Side-chain replacements in a minibinder against a putative sensory transduction regulator

The target, a putative sensory transduction regulator from Actinomycetes: MFREVLGFLAADGWPVAPDSFDGVPCIRTRFIGTDDAWDCRARPYDPFGQLAFESVLPLTVGPEQLDAVTQLAVRANWRLLTGAFQLDLDSGELVFRTMVFLSDGVELPEPLCRGLVYSNVLTVDRCLTEFKAAAAGDDPLQAYERLAL

The starting design, a 66-residue minibinder: SRRRNGYGMSEEAYREFAKEAIEVLLELDRVPDSTIRFRLEDVEENVTEPDPVLEDLVARLRARLN

Predicted complex (target, then binder):
């Protein structure tokens, strides 16, 4: 899966760079959205046939806003067809993760990789303004009502 | 640029990644020129030690530019 997702990103014009997560090699890349840009990770884990794509939202949630952003994330996740917002309560890092699971010996189809990546970054692009608002102290219910899901 | 300094790996580990990345690009029928230029620039910025295998791959990738 590592070479396949690397090839997809490169062929579609994405910058690819090396990274690792918990000692497992992964690919760092970057998306330029409508009003901001953010780092992304492609995390293949071949022993279990898993491939995750993660957008790291360009914000950090301070302790005073953890509850508000949690509220917004939980409400948004209920509405999402695919993917989930995940907040690291210790660091304030907010990530949006999509993932696929492939059977042994199955090559990653290009359309599946495309869906994994673009459903991720386009969802983040639509939601980023309201997560920034909640992280800045705005009412999470009002931010949720403005979400364009 | 400063983004590249954040890889957090040895030059040797980076060179192994770069070899694999270039091999993948060379196997693809079509790759945007901007993707090729990014890869070549990233290698230039992060590799200082001679590596004949990587140098050959870089030369082959550069030959794909218009």
């Amino acid at each position: 899966m590592f070479r396949e997702v690397l090839g997809f990103l490169a062929a579609d014009g994405w910058p690819v760079a090396p990274d690792s997560f918990d000692g497992v090699p992964c690919i760092r890349t970057r998306f330029i959205g409508t009003d901001d840009a953010w780092d992304c990770r492609a995390r293949p884990y071949d022993p279990f046939g898993q491939l995750a794509f993660e957008s790291v939202l360009p914000l950090t949630v301070g302790p005073e806003q953890l509850d508000a952003v949690t509220q917004l994330a939980v409400r948004a996740n209920w509405r999402l067809l695919t993917g989930a917002f995940q907040l690291d309560l210790d660091s304030g890092e907010l990530v949006f993760r999509t993932m696929v699971f492939l059977s042994d010996g199955v090559e990653l189809p290009e359309p599946l990789c495309r869906g994994l990546v673009y459903s991720n970054v386009l969802t983040v692009d639509r939601c980023l303004t309201e997560f920034k608002a909640a992280a800045a102290g705005d009412d999470p219910l009002q931010a949720y009502e403005r979400l364009a899901l | 640029s400063r983004r590249r300094n954040g890889y957090g790996m040895s030059e040797e580990a980076y060179r192994e990644f770069a070899k694999e990345a270039i091999e993948v690009l060379l196997e693809l029928d079509r790759v945007p020129d901007s993707t090729i230029r990014f890869r070549l620039e990233d290698v230039e910025e992060n590799v200082t030690e001679p590596d004949p295998v990587l140098e050959d791959l870089v030369a082959r990738l550069r030959a794909r530019l218009n």

The site runs from a target helix (F2, R3, L6, G7, A10, A11) through a loop (P15, V16) into a strand (A17, P18). The binder's first helix lies against the target helix and P18, its second helix reaches target A10, P15 and V16, and its N-terminal loop rests on the strand. All structures and binding outcomes here are computed, and none has been measured at the bench. Each mutant carries replacements in the binder and is compared with the current lead, initially the starting design.

1. M9E: predicted binding deteriorates sharply versus the current lead. Binder M9, in the N-terminal loop, packs on target P18, whereas the mutant has no reliable bound pose. A carboxylate is probably a poor substitute for methionine against the nonpolar proline ring.

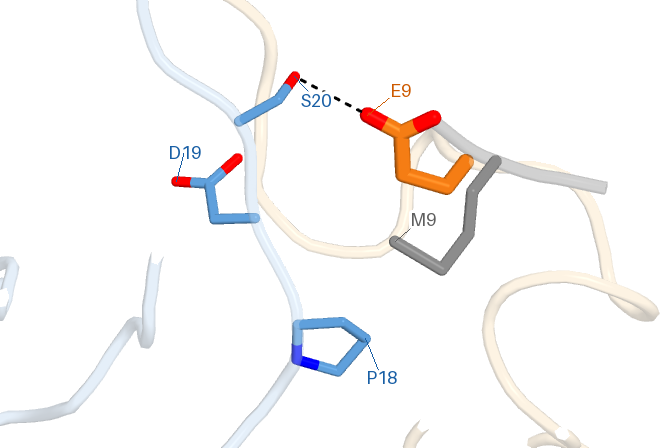
M9E beside target P18, D19 and S20, with the old side chain gray, the new one orange and target residues blue. In every panel, a dashed line is a polar contact in that particular model; the discussion ignores those that don't recur across predictions.

2. On the matter of M9R with E20K, predicted binding suffers badly. Binder M9 loses its place on target P18, and E20, in the first helix, gives up its packing on target F2 and R3 and its salt bridge to R3. No convincing complex forms. Lysine could repel that arginine, but either replacement might be responsible.

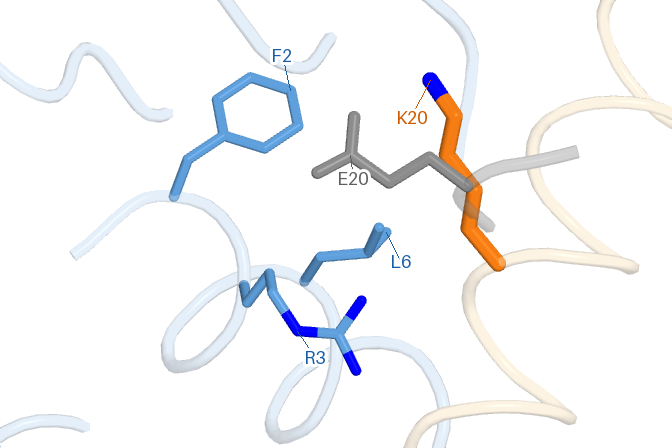
E20K near target F2, R3 and L6.

3. With T35V in place, the target is predicted to be engaged better than by the current lead. Binder T35, in the second helix, packs on target A10 and hydrogen-bonds to its backbone. Valine, similar in shape but lacking the hydroxyl, gives up that bond and packs on both A10 and G13 of the target. Nonpolar contact seems worth more here than the hydrogen bond. This mutant becomes the current lead.

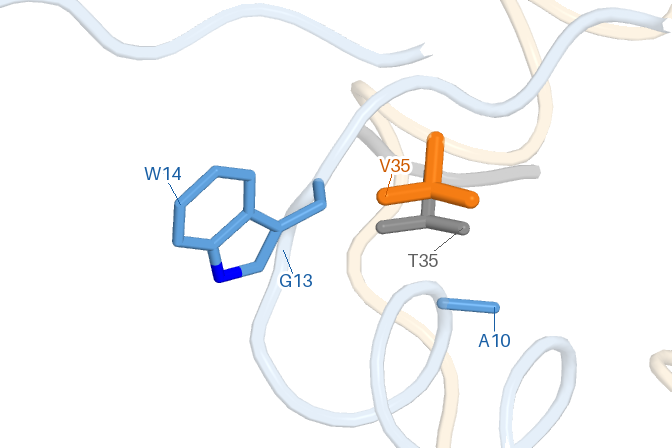
T35V with target A10, G13 and W14.

4. It would seem that Y7E with E20R leaves predicted affinity for the target far lower. The pair removes the ring of binder Y7 from target A17 and P18 and puts a positive charge where E20 pairs with target R3. The mutant cannot be placed with confidence. Lost packing and charge repulsion are both plausible causes, and this mutant cannot separate them.

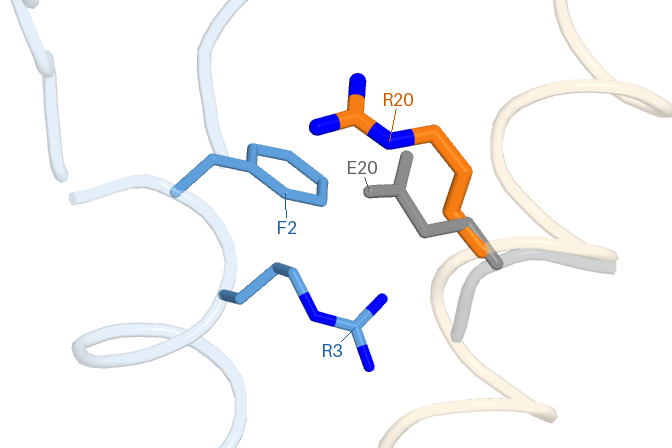
E20R near target F2 and R3.

5. F17L: modelled binding deteriorates steeply versus the current lead. Binder F17, in the first helix, bridges the target's helix and strand by touching F2, L6, A17 and P18. With leucine, no dependable pose emerges. In this particular sequence, the smaller side chain may not make up for the ring's reach.

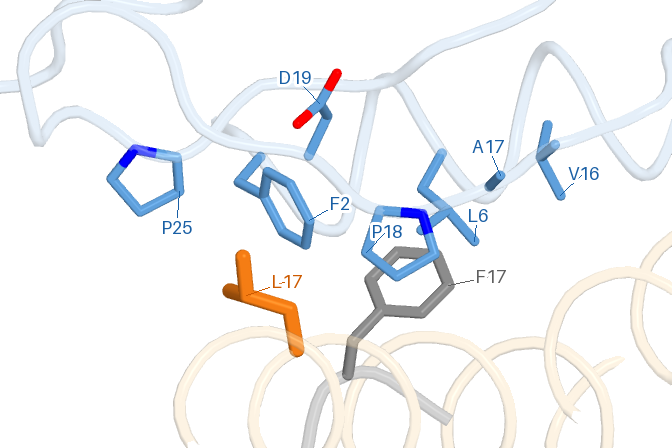
F17L among target F2, L6, V16, A17, P18, D19 and P25.

6. As for A21K, predicted binding suffers severely. Binder A21, in the first helix, sits against target L6, and the lysine mutant finds no credible pose. A long, charged side chain probably fits poorly where a methyl group meets a hydrophobic surface.

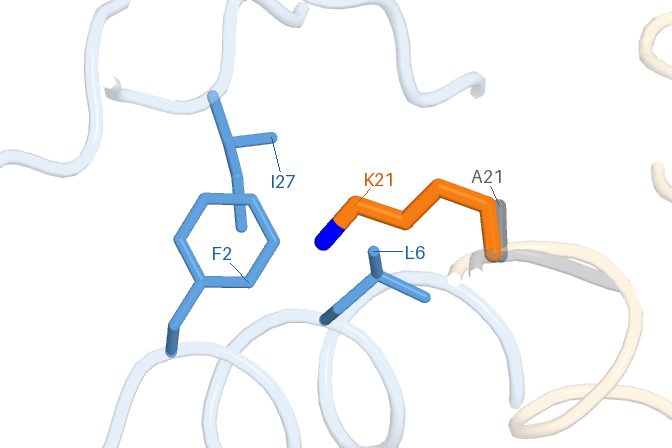
A21K, laid onto the earlier design's pose, near target F2, L6 and I27.

7. With R30I and F38V in place, the target is engaged far worse in the model than by the current lead. Binder R30, in a loop, only grazes target A11, while F38, in the second helix, packs on target P15. The mutant's placement is uncertain. Losing the ring-on-proline contact is the more obvious suspect, though neither replacement is tested alone.

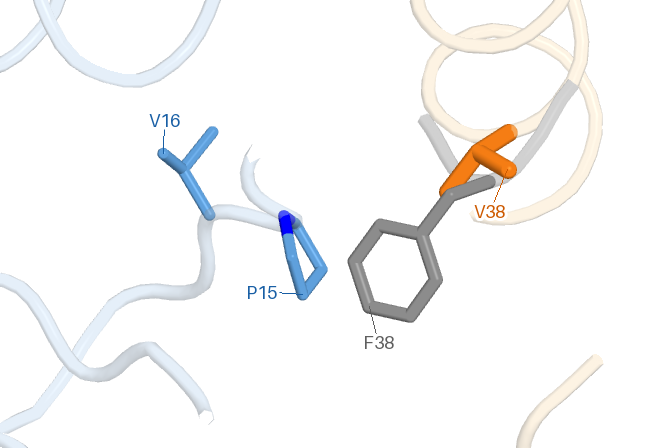
F38V beside target P15 and V16.

8. It would seem that F17L with V53E leaves predicted affinity higher. Binder L17 keeps target P18 and reaches P25, giving up phenylalanine's contacts with F2, L6 and A17. The binder's N-terminal loop also rearranges: Y7 and M9 leave target P18, Y7 trades target A17 for F21 and C26, and G6 forms a backbone hydrogen bond with target D22. Position 53, in the binder's third helix, has no steady target contact as valine or glutamate. Since F17L alone fares badly on the same lead, V53E makes the difference, for reasons the contacts do not reveal. Both replacements enter the current lead.

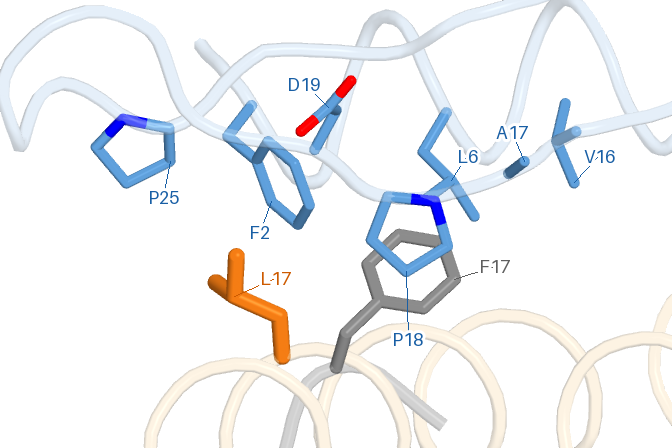
F17L among target F2, L6, V16, A17, P18, D19 and P25.

9. A21V: predicted binding deteriorates greatly versus the current lead. Valine keeps alanine's contact with target L6 and adds P18. However, binder G6 loses its hydrogen bond to target D22, and Y7 comes away from target C26 and R41. Extra bulk here may shift the binder enough to loosen its loop.

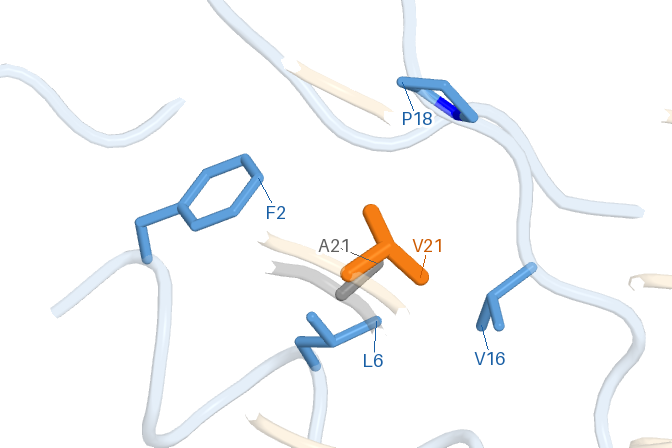
A21V with target F2, L6, V16 and P18.

10. On the matter of V24Q, computed binding suffers heavily. Binder V24, in the first helix, packs on target R3 and L6, and glutamine leaves no trustworthy pose. A longer side chain ending in a polar amide presumably suits this patch less well than compact, hydrophobic valine.

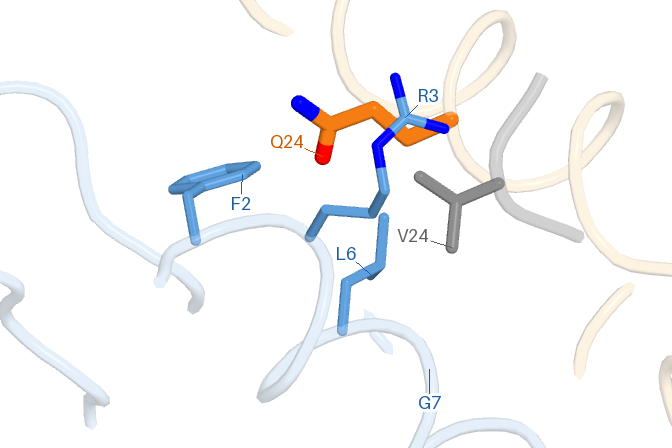
V24Q near target F2, R3, L6 and G7.

11. With A18V and D42N in place, predicted engagement is much worse than with the current lead. Binder A18 (first helix) brushes target P18, and D42 (second helix) brushes target A17 and P18, but neither new residue makes steady contact. The pose shifts, binder G6 loses its bond to target D22, and Y7 slips from target F21 and C26 back to A17. The loosened loop may explain the decline, but which replacement drives it is unclear.

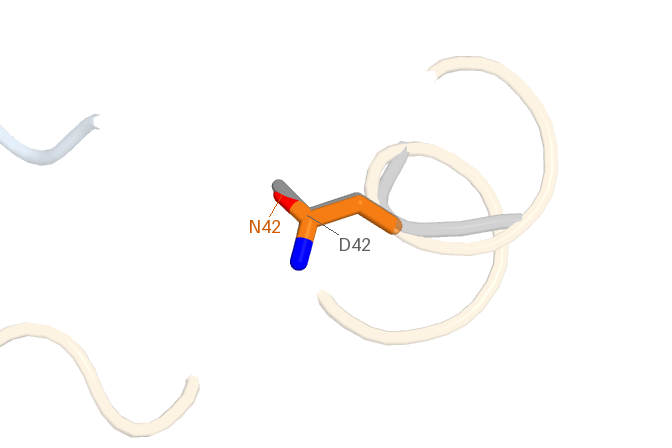
D42N, with the old binder laid onto the new pose and no target residue close enough to draw.

12. It would seem that Y14K with R30K leaves predicted affinity about where it was. Binder Y14, in the first helix, only skims target P18, and lysine there makes no steady contact. Binder K30 grazes target A11 as arginine does. Elsewhere, binder Y7 gains target D19 and R28 and binder A21 gains P18, while G8 loses a hydrogen bond to target D19 and L17 leaves target P25. These exchanges may roughly cancel, and the lead stays unchanged.

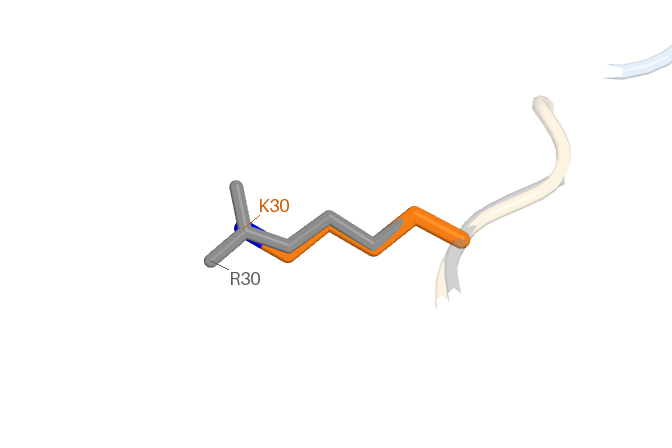
R30K, with no target residue close enough to draw.

13. A21L: modelled binding deteriorates drastically versus the current lead. Where alanine touches target L6, leucine also reaches F2, A17 and P18. Yet the bond from binder G6 to target D22 breaks, and Y7 exchanges target F21 and C26 for R28. As with valine, more local packing comes with a displaced loop. Together with lysine, this suggests that position 21 needs to stay small.

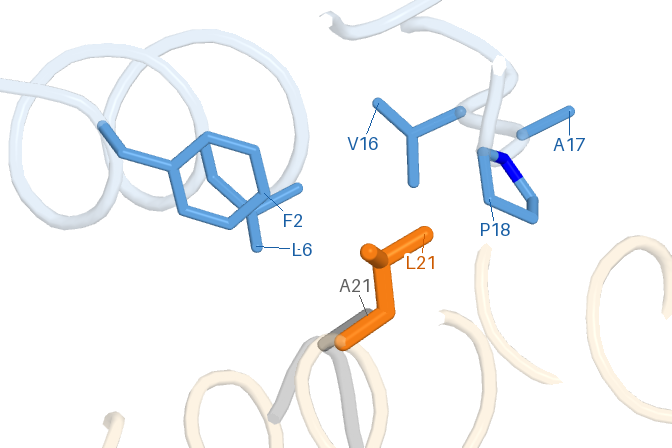
A21L with target F2, L6, V16, A17 and P18.

14. Regarding R3Y with Y14Q, predicted binding is essentially unaffected. Binder R3, in the N-terminal loop, has no steady target contact, whereas tyrosine packs on target R41, R43 and E54 and hydrogen-bonds to E54. Glutamine gives up Y14's light touch on target P18. Binder A21 gains target P18, and G8 loses its bond to target D19. The added contacts bring no net benefit, and neither replacement is kept.

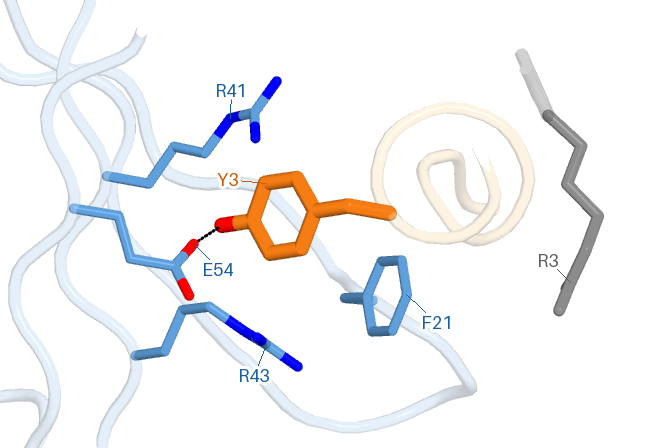
R3Y, with the old binder laid onto the new pose, near target F21, R41, R43 and E54.

15. With E20R in place, the target is predicted to be engaged far worse than by the current lead. Glutamate's packing on target F2 and R3 and its salt bridge give way to no settled pose. The replacement stands alone this time, so it is sufficient to do the damage, plausibly by repelling target R3.

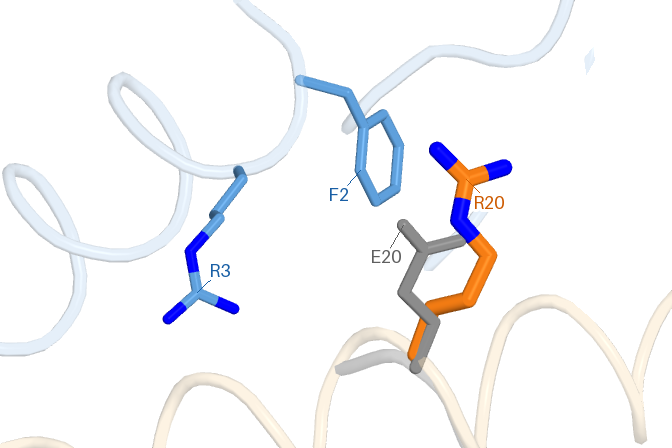
E20R near target F2 and R3.

16. It would seem that E20V leaves predicted affinity higher. Valine keeps the packing on target F2 and R3 without the salt bridge, and binder M9 regains target P18. That bridge is therefore dispensable, perhaps because binder E23 still pairs with target R3. A small hydrophobic group probably suits the phenylalanine ring and arginine's aliphatic stem. This mutant becomes the current lead.

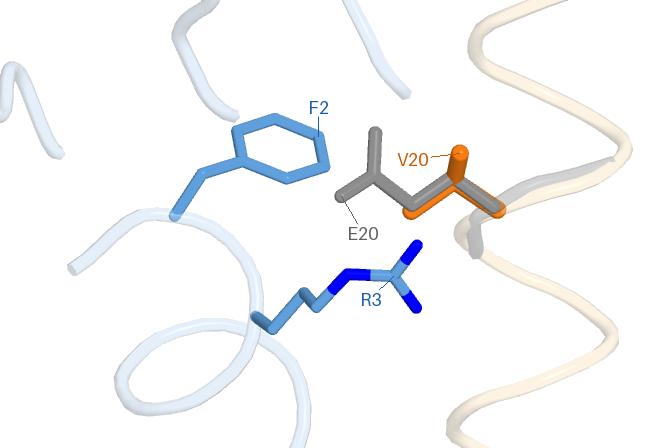
E20V beside target F2 and R3.

The best design overall carries F17L, E20V, T35V and V53E, and has a confidently modelled interface and far better predicted binding than the start: SRRRNGYGMSEEAYRELAKVAIEVLLELDRVPDSVIRFRLEDVEENVTEPDPELEDLVARLRARLN

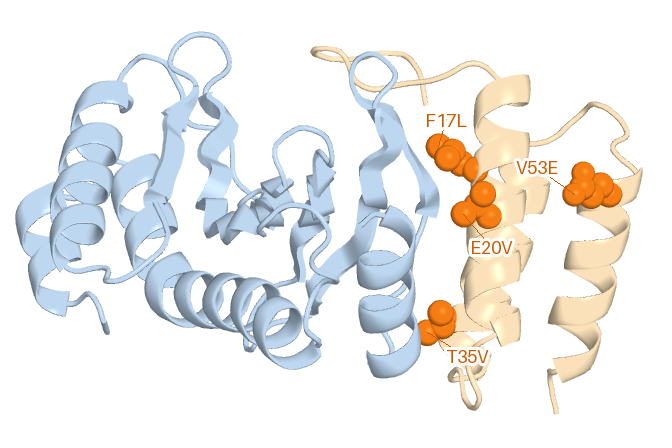
The final complex, target pale blue and binder pale orange, with side chains that differ from the start as orange spheres.

The predictions favor compact nonpolar side chains along the target's helix: binder V20 on F2 and R3, A21 on L6, V24 on R3 and L6, and V35 on A10 and G13. Binder E23 supplies an acidic partner for target R3, and F38 and R39 cover the target loop around P15 and V16. Binder L17 on target P18 and P25 is favored in the company of E53.

The favored designs also lay the binder's N-terminal loop along the target strand, with backbone hydrogen bonds from G6 to target D22 and from G8 to target D19 and S20. Aromatic Y7 rests on target F21, C26 and R41, and nonpolar M9 on target P18. The predictions disfavor charge at binder position 9, positive charge at 20, the larger residues tried at 21, and a polar amide at 24. Extra contacts are a poor bargain when they come with a loosened loop.